# Mutational analysis of a nanobody modelled against a bacterial carrier domain

The target was a bacterial carrier domain-containing protein, and the sequence used may represent a single domain of it. The binding site was largely helical, with contributions from nearby loops, and combined hydrophobic and charged side chains. The binder was a 125-residue nanobody (VHH). All structures were modelled, and every statement about binding is a prediction drawn from the computed interface rather than a measurement.

Target sequence: MNEKLVSVLAEVFNLQPDQIVPELTKENVGSWDSLKQMDLVISLERQYGVTLQVEDIIQLVSVAKIAEVLKRKGVDLGD

Starting nanobody: QVQLVESGGGSVQAGGSLRLSCAASGKTSDIVAYGWFRQAPGKEREGVAALLKRLQLGYYADSVKGRFTVSLDNAKNTVYLQMNSLKPEDTALYYCAAFELDYEHSSFEDAFGYWGQGTQVTVSA

Co-folded model of the target and the binder:
């Protein structure tokens, strides 16, 4: 998985980088609550220079989905 | 360079409502989010609600979802926390805080670089 994305997500969720896997979801990560969702949105916009709309934000429900949203915004994740 | 002043705290019976205000002044153009935090006696400070300024989207701790609403009056640079259906466990000192765009952090609370003095909310049974 993209090394930069892993680093960004590990920081937001206060997890170790090796814990960031595509299968992580809001349901199986206890630290991924509503307030953390706002932190995620801000961090992604800052780190990748993208602008997320409401329709993008509602899709940020798993690590796999985060990667999909970023690709739709034109981010090259090298896969 | 941002000052935050809370108001609207007070005493209310369980089931009641209060509206907190947070007037922001100074260089607010770099603020991307506002937050409400609270600290009860003997407890750690916790995030309650936050507002993403650009989209005016509110985010809430599970303990207050459906009861609290955060909003922003951009013309007045004032953030509100409407608190309904209050419970004794909501008793705390409530703080307004602001998140600046270029702030690095290790936790959500650490990202908030500007803080108010707090306003007391007391909910009696």
């Amino acid at each position: 998985m993209n090394e930069k994305l892993v680093s960004v997500l590990a920081e937001v969720f206060n997890l170790q980088p090796d814990q960031i896997v595509p299968e992580l979801t809001k349901e199986n990560v206890g630290s991924w609550d509503s307030l953390k969702q706002m932190d995620l949105v801000i961090s992604l916009e800052r780190q990748y220079g993208v602008t997320l709309q409401v329709e993008d934000i509602i899709q940020l429900v798993s690590v796999a989905k985060i990667a999909e949203v970023l690709k739709r915004k034109g981010v090259d994740l090298g896969d | 360079q941002v000052q935050l002043v809370e108001s609207g705290g007070g005493s209310v019976q369980a089931g009641g409502s209060l509206r907190l205000s947070c007037a922001a002044s100074g260089k607010t153009s770099d603020i991307v989010a506002y937050g409400w935090f609270r600290q009860a006696p003997g407890k750690e400070r916790e995030g309650v609600a936050a507002l993403l300024k650009r989209l005016q989207l509110g985010y809430y701790a599970d303990s207050v979802k459906g009861r609290f609403t955060v909003s922003l009056d951009n013309a007045k640079n004032t953030v509100y926390l409407q608190m309904n259906s209050l419970k004794p466990e909501d008793t705390a000192l409530y703080y307004c805080a602001a998140f600046e765009l270029d702030y690095e952090h290790s936790s959500f609370e650490d990202a908030f670089g500007y803080w108010g003095q707090g306003t007391q909310v007391t909910v009696s049974a």

Residues were numbered sequentially along each chain, without an antibody numbering scheme. The site centred on target Leu35, Met38, Val41 and Ile42, with Asp39, Glu45 and Arg46 alongside, and the starting nanobody approached it with all three CDR loops. Each mutant was built from, and compared with, the best design up to that point, termed the template.

## 1. D102Y

The CDR3 mutation D102Y left computed binding essentially unchanged. Neither the original aspartate nor the tyrosine made a stable contact with the target, so exchanging a negative charge for an aromatic ring apparently had little bearing on the interface. The starting design remained the template.

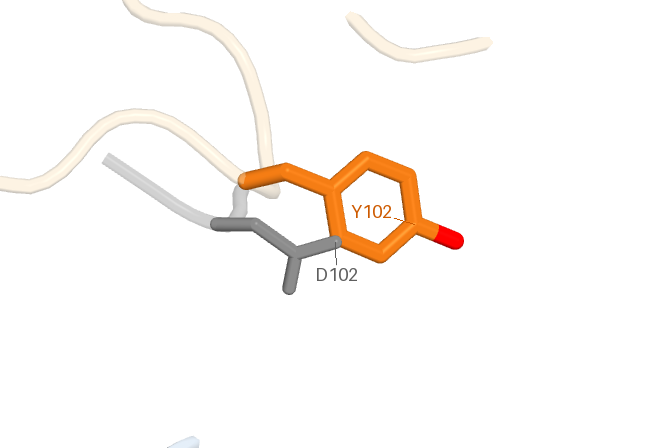
Close-up of D102Y, with the old side chain in gray and the new one in orange; target residues, blue in these views, were too distant to be drawn here. Throughout, dashed lines are the polar contacts of just the one model drawn; the text counts only contacts that most of the models share.

## 2. L101V

With L101V, also in CDR3, computed binding went up. Binder Leu101 had only grazed target Arg46, and valine did the same, so the contacts did not account for the gain. The shorter, β-branched side chain may have influenced the shape of the loop. This mutant became the template.

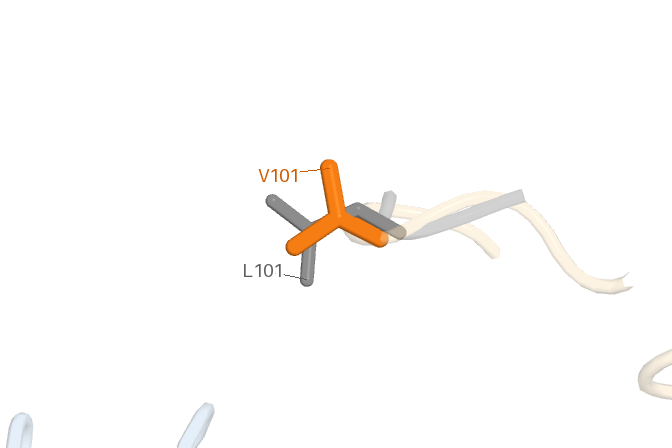
Close-up of L101V, with no target residue near enough to be drawn.

## 3. R54K

R54K, in CDR2, was strongly disfavored by the calculation. In the template, binder Arg54 formed a salt bridge with target Glu45 and a hydrogen bond to the backbone of target Leu52. The lysine mutant could not be placed on the target with confidence. Lysine retains the charge but lacks the reach and the broad hydrogen-bonding guanidinium group of arginine, which may have been needed to engage both partners at once. The mutation was discarded.

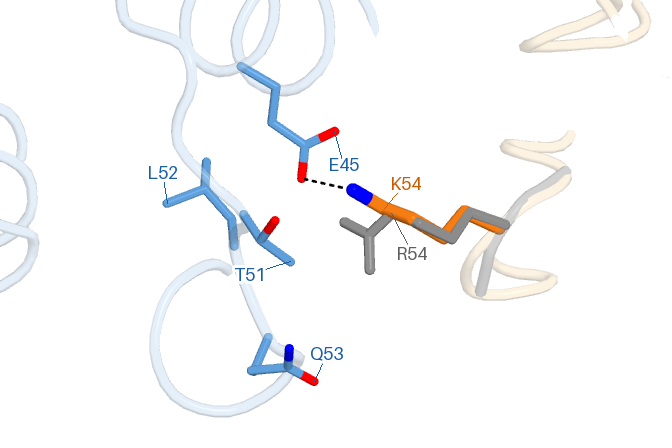
Close-up of R54K with target Glu45, Thr51, Leu52 and Gln53.

## 4. Q56G and V101L

When Q56G in CDR2 was combined with V101L in CDR3, the modelled interface deteriorated sharply. Binder position 56 had no persistent target contact as either glutamine or glycine. The restored Leu101 packed against target Arg46, which valine had only brushed. These contacts offered no explanation for so large a decline, and it could not be assigned to either mutation alone. The template was unchanged.

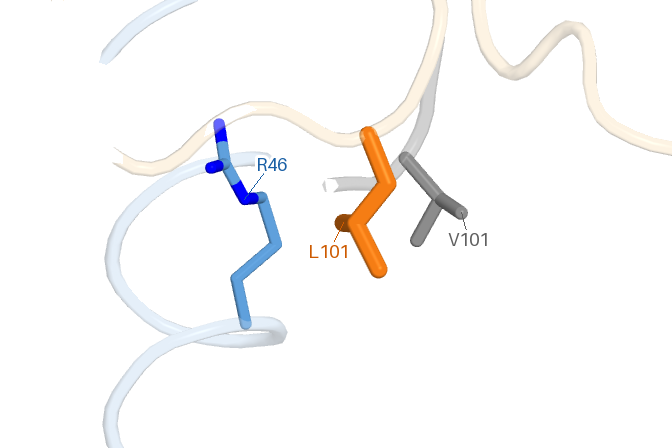
Close-up of V101L with target Arg46.

## 5. H105F and S107F

The CDR3 pair H105F and S107F sent computed binding steeply down. Binder His105 had both packed against and hydrogen-bonded to target Asp39, whereas Ser107 had no lasting contact. No reliable pose was obtained for the double mutant. Phenylalanine cannot replace the hydrogen bond from histidine to a carboxylate, and a bulky ring at position 107 may have been hard to accommodate, but the two effects were not separated. Neither mutation was kept.

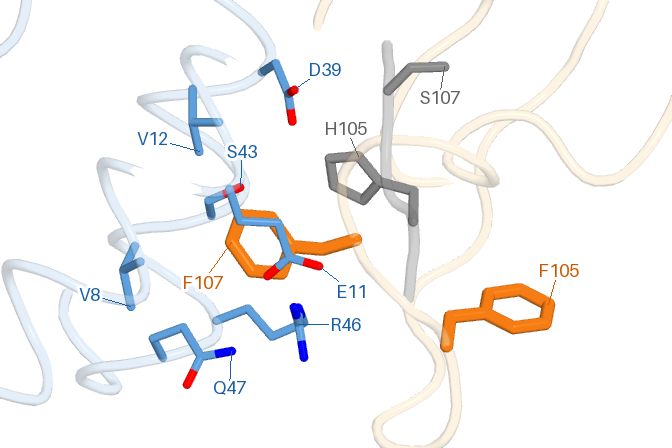
Close-up of H105F and S107F, laid onto the template's pose, with target Val8, Glu11, Val12, Asp39, Ser43, Arg46 and Gln47.

## 6. F99L

Computed binding went down with F99L in CDR3. Like phenylalanine, leucine packed against target Ile42. Elsewhere in the loop, however, binder His105 no longer packed on target Asp39, and binder Phe108 lost its packing on target Leu35. The smaller side chain may have given less support to the rest of CDR3. The template retained Phe99.

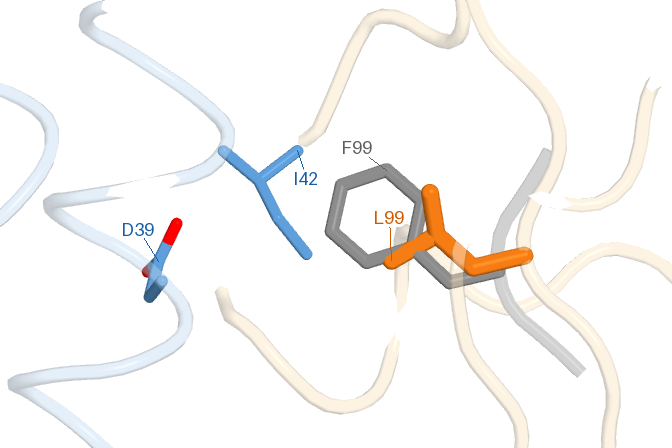
Close-up of F99L with target Asp39 and Ile42.

## 7. F99N

F99N, at the same position, was disfavored by the calculation. The short, polar asparagine made only marginal contact with target Ile42. Binder Tyr103 gained packing against that residue, but His105 again lost its packing on target Asp39. Together with the leucine result, this suggested that position 99 needed a side chain of greater size or reach. The mutation was not adopted.

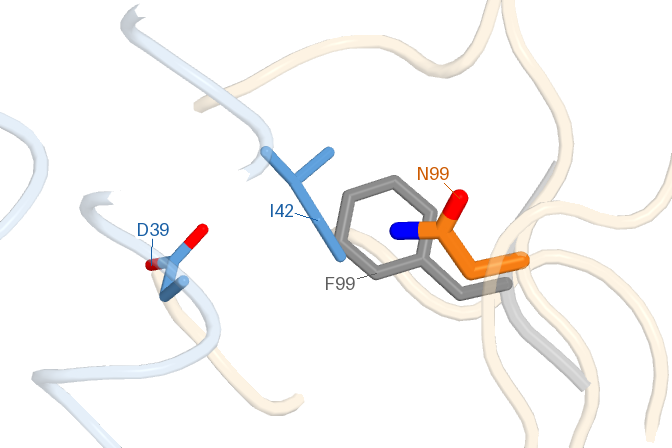
Close-up of F99N with target Asp39 and Ile42.

## 8. L52M

The modelled interface deteriorated on introducing L52M into CDR2. Binder Leu52 had rested against target Met38 and Ile42. Methionine kept the contact with Met38 but packed on target Val41 in place of Ile42. Although both side chains are hydrophobic, branched leucine probably fitted this patch better than the linear, more flexible methionine. Leucine was retained.

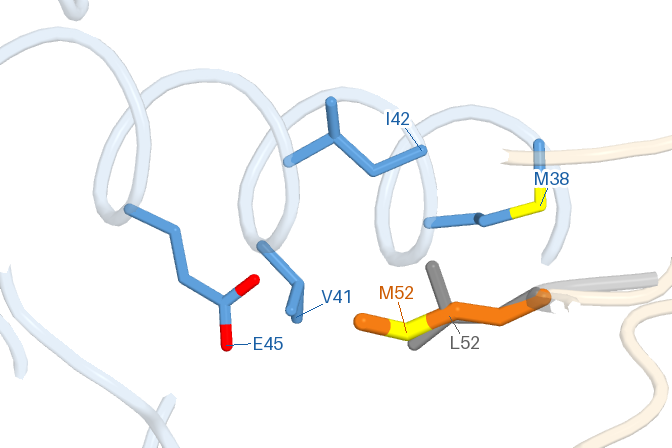
Close-up of L52M with target Met38, Val41, Ile42 and Glu45.

## 9. Y59V

For the CDR2 mutation Y59V, computed binding went down by a wide margin. Binder Tyr59 had lain across target Ser34, Leu35, Gln37 and Met38, and the valine mutant yielded no dependable model of the complex. Valine was presumably too small to cover the helical surface spanned by the aromatic ring. The template stayed as it was.

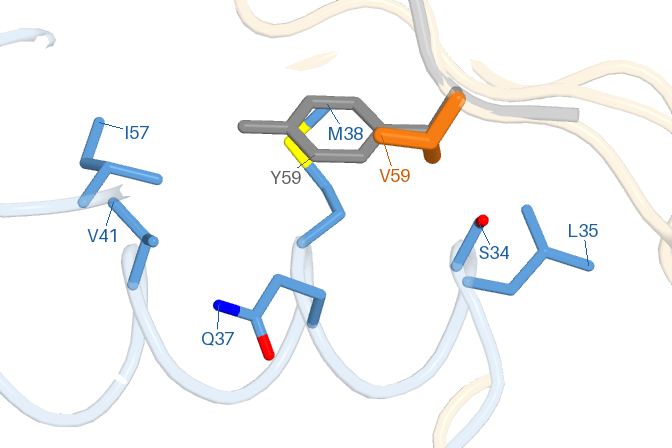
Close-up of Y59V with target Ser34, Leu35, Gln37, Met38, Val41 and Ile57.

## 10. Q56G and F99R

Q56G in CDR2 together with F99R in CDR3 was strongly favored by the calculation. Binder Arg99 preserved the packing that phenylalanine had made on target Ile42 and added a salt bridge to target Asp39. Binder Val101 also came to pack against target Arg46, while position 56 still had no stable contact.

Arginine plausibly suited this spot because its long aliphatic stem can lie against a hydrophobic residue while its charged tip reaches an adjacent acid. F99R was not tested alone, however, and a contribution from glycine to the conformation of CDR2 could not be excluded. Both mutations joined Val101 in the new template.

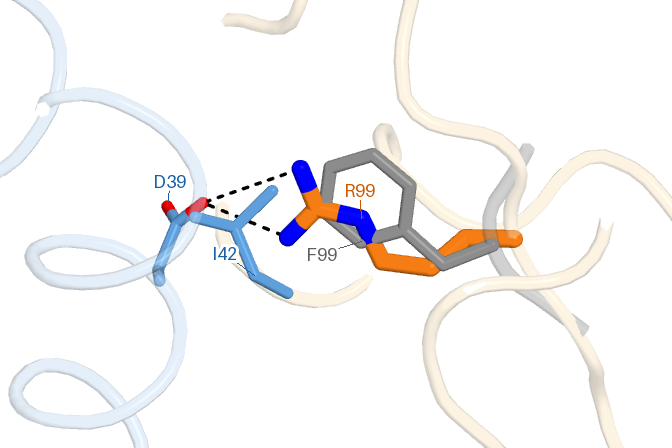
Close-up of F99R with target Asp39 and Ile42.

## 11. D102Y and Y103R

Combining D102Y and Y103R in CDR3 made no appreciable difference to computed binding. In this template, binder Asp102 lightly touched target Arg46, and the backbone of binder Tyr103 hydrogen-bonded to it. Neither replacement maintained a contact with the target, suggesting that these interactions contributed little overall. The mutations were not carried forward.

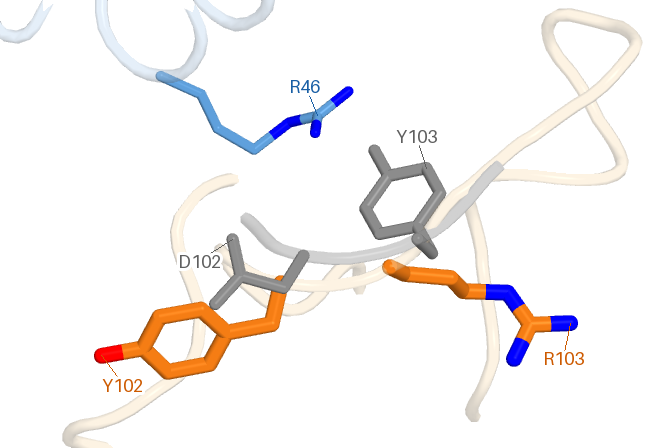
Close-up of D102Y and Y103R with target Arg46.

## 12. I31T and Y103R

The calculation was indifferent to I31T in CDR1 paired with Y103R in CDR3. Binder position 31 made no consistent target contact as isoleucine or threonine. The backbone hydrogen bond from position 103 to target Arg46 was again lost without evident cost, supporting the inference that it was dispensable. The template was kept.

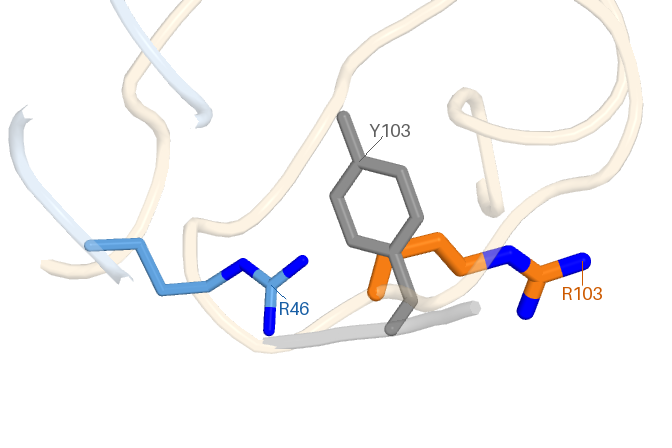
Close-up of Y103R with target Arg46.

## 13. L52R

L52R in CDR2 caused the modelled interface to deteriorate markedly. Like leucine, arginine packed on target Met38 and Ile42, and it added a salt bridge to target Glu45, so the contacts alone did not explain the result. Possible costs included placing a charge against a hydrophobic patch and crowding binder Arg54, which already paired with Glu45. As with methionine, a longer, flexible side chain seemed a poor substitute for leucine. The mutation was rejected.

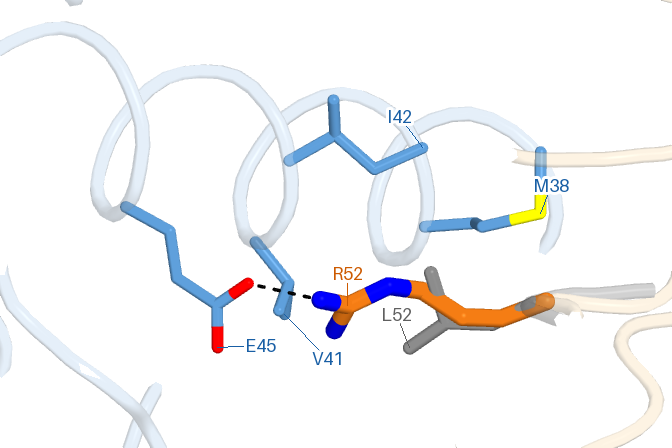
Close-up of L52R with target Met38, Val41, Ile42 and Glu45.

## 14. V101L

The CDR3 reversion V101L, made alone, left computed binding about level. Valine and leucine both packed against target Arg46 in this background. The advantage of valine in mutant 2, and the large decline in mutant 4, therefore appeared to depend on the surrounding sequence, which now included both Gly56 and Arg99. Val101 remained in the template.

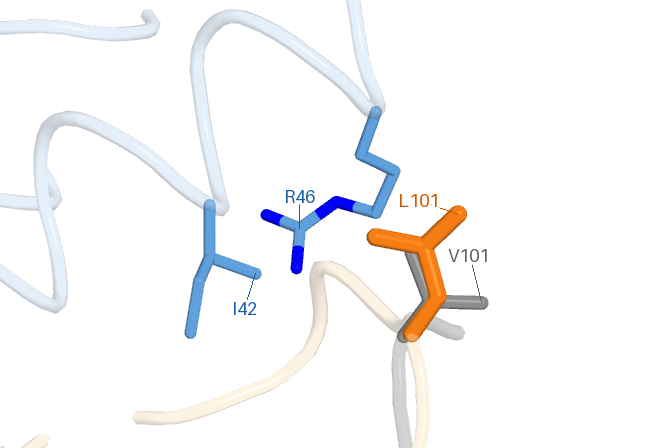
Close-up of V101L with target Ile42 and Arg46.

## 15. I31T

With I31T alone in CDR1, the modelled interface neither improved nor deteriorated noticeably. Neither side chain engaged the target in a sustained way, which probably explained why a more polar residue was tolerated, as it had been in mutant 12. Ile31 was retained.

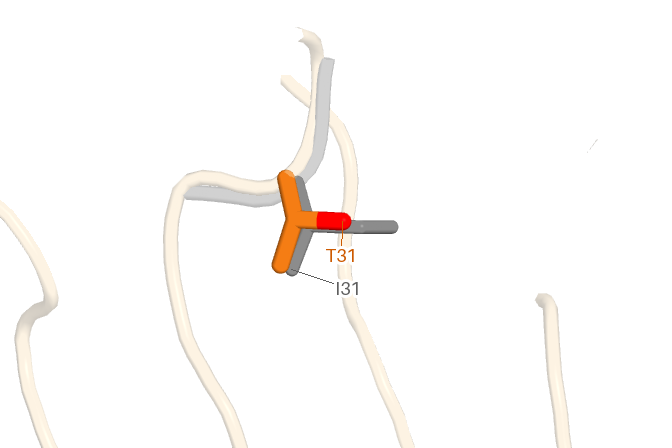
Close-up of I31T, with no target residue within drawing distance.

## 16. L55K and S107F

L55K in CDR2 combined with S107F in CDR3 drove computed binding far down. Binder Leu55 had only skimmed target Leu52, Gln53, Val54 and Ile57. Lysine formed a salt bridge with target Glu45, hydrogen-bonded to the backbone of target Leu52 and packed on target Ile57. At binder position 107, a faint contact between serine and target Lys36 gave way to phenylalanine packing on target Asn14.

These gains came with losses at established positions. Binder Val32 no longer packed on target Ile42, binder Arg54 lost its hydrogen bond to the target Leu52 backbone, and binder His105 lost its hydrogen bond to target Asp39. Lys55 may have competed with Arg54, and Phe107 may have displaced CDR3, but neither mutation was examined alone. Both were discarded.

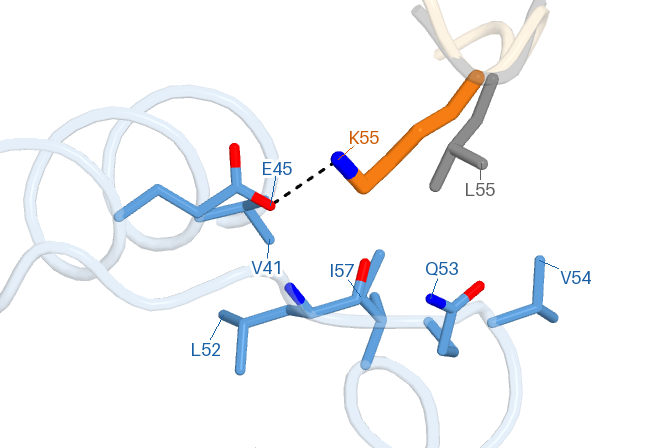
Close-up of L55K with target Val41, Glu45, Leu52, Gln53, Val54 and Ile57.

## Final design

The best design overall was mutant 10, which differed from the starting nanobody by Q56G, F99R and L101V. Its computed binding was far above that of the start, and its interface was predicted with confidence.

Final nanobody: QVQLVESGGGSVQAGGSLRLSCAASGKTSDIVAYGWFRQAPGKEREGVAALLKRLGLGYYADSVKGRFTVSLDNAKNTVYLQMNSLKPEDTALYYCAAREVDYEHSSFEDAFGYWGQGTQVTVSA

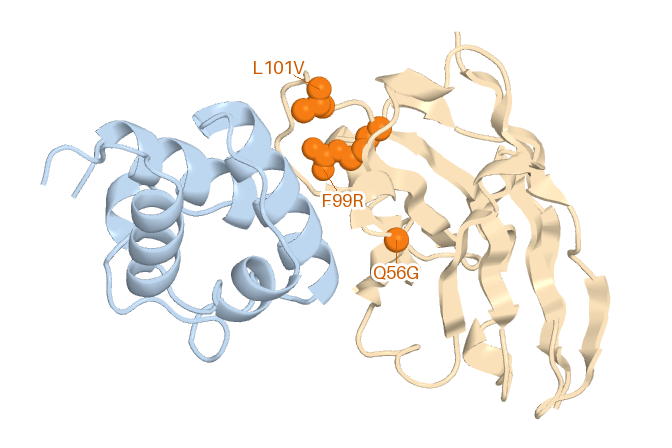
The whole final complex, with the target in pale blue, the binder in pale orange and the side chains that differ from the start as orange spheres.

## What the predictions favored at this site

The predictions favored close hydrophobic coverage of target Met38 and Ile42, provided by binder Val32, Ala33, Ala50, Leu52 and Phe108. Leucine was preferred at binder position 52, and the large ring of Tyr59 was preferred over valine along target Ser34 to Met38. Around this core, binder Leu57 packed on target Val54, and the backbone of framework Tyr60 hydrogen-bonded to target Ser34.

At the neighbouring acidic residues, the calculation favored precisely placed partners. Binder Arg54 paired with target Glu45 and bound the adjacent loop backbone. Target Asp39 was met by binder His105 and by Arg99, which also covered Ile42, although the benefit of Arg99 was seen only alongside Gly56. Binder positions 31, 102 and 103 tolerated the substitutions tried, and position 101 accepted valine or leucine in the final background.

The changes to avoid, according to the predictions, were lysine at position 54, smaller side chains at 59 and 99, and methionine or arginine at 52. Both mutants with an extra positive charge reaching target Glu45 were strongly disfavored, as were both containing Phe107, though only L52R was tested singly. A new salt bridge alone did not ensure better computed binding, and the favored design added one while preserving the hydrophobic core and its principal polar anchors.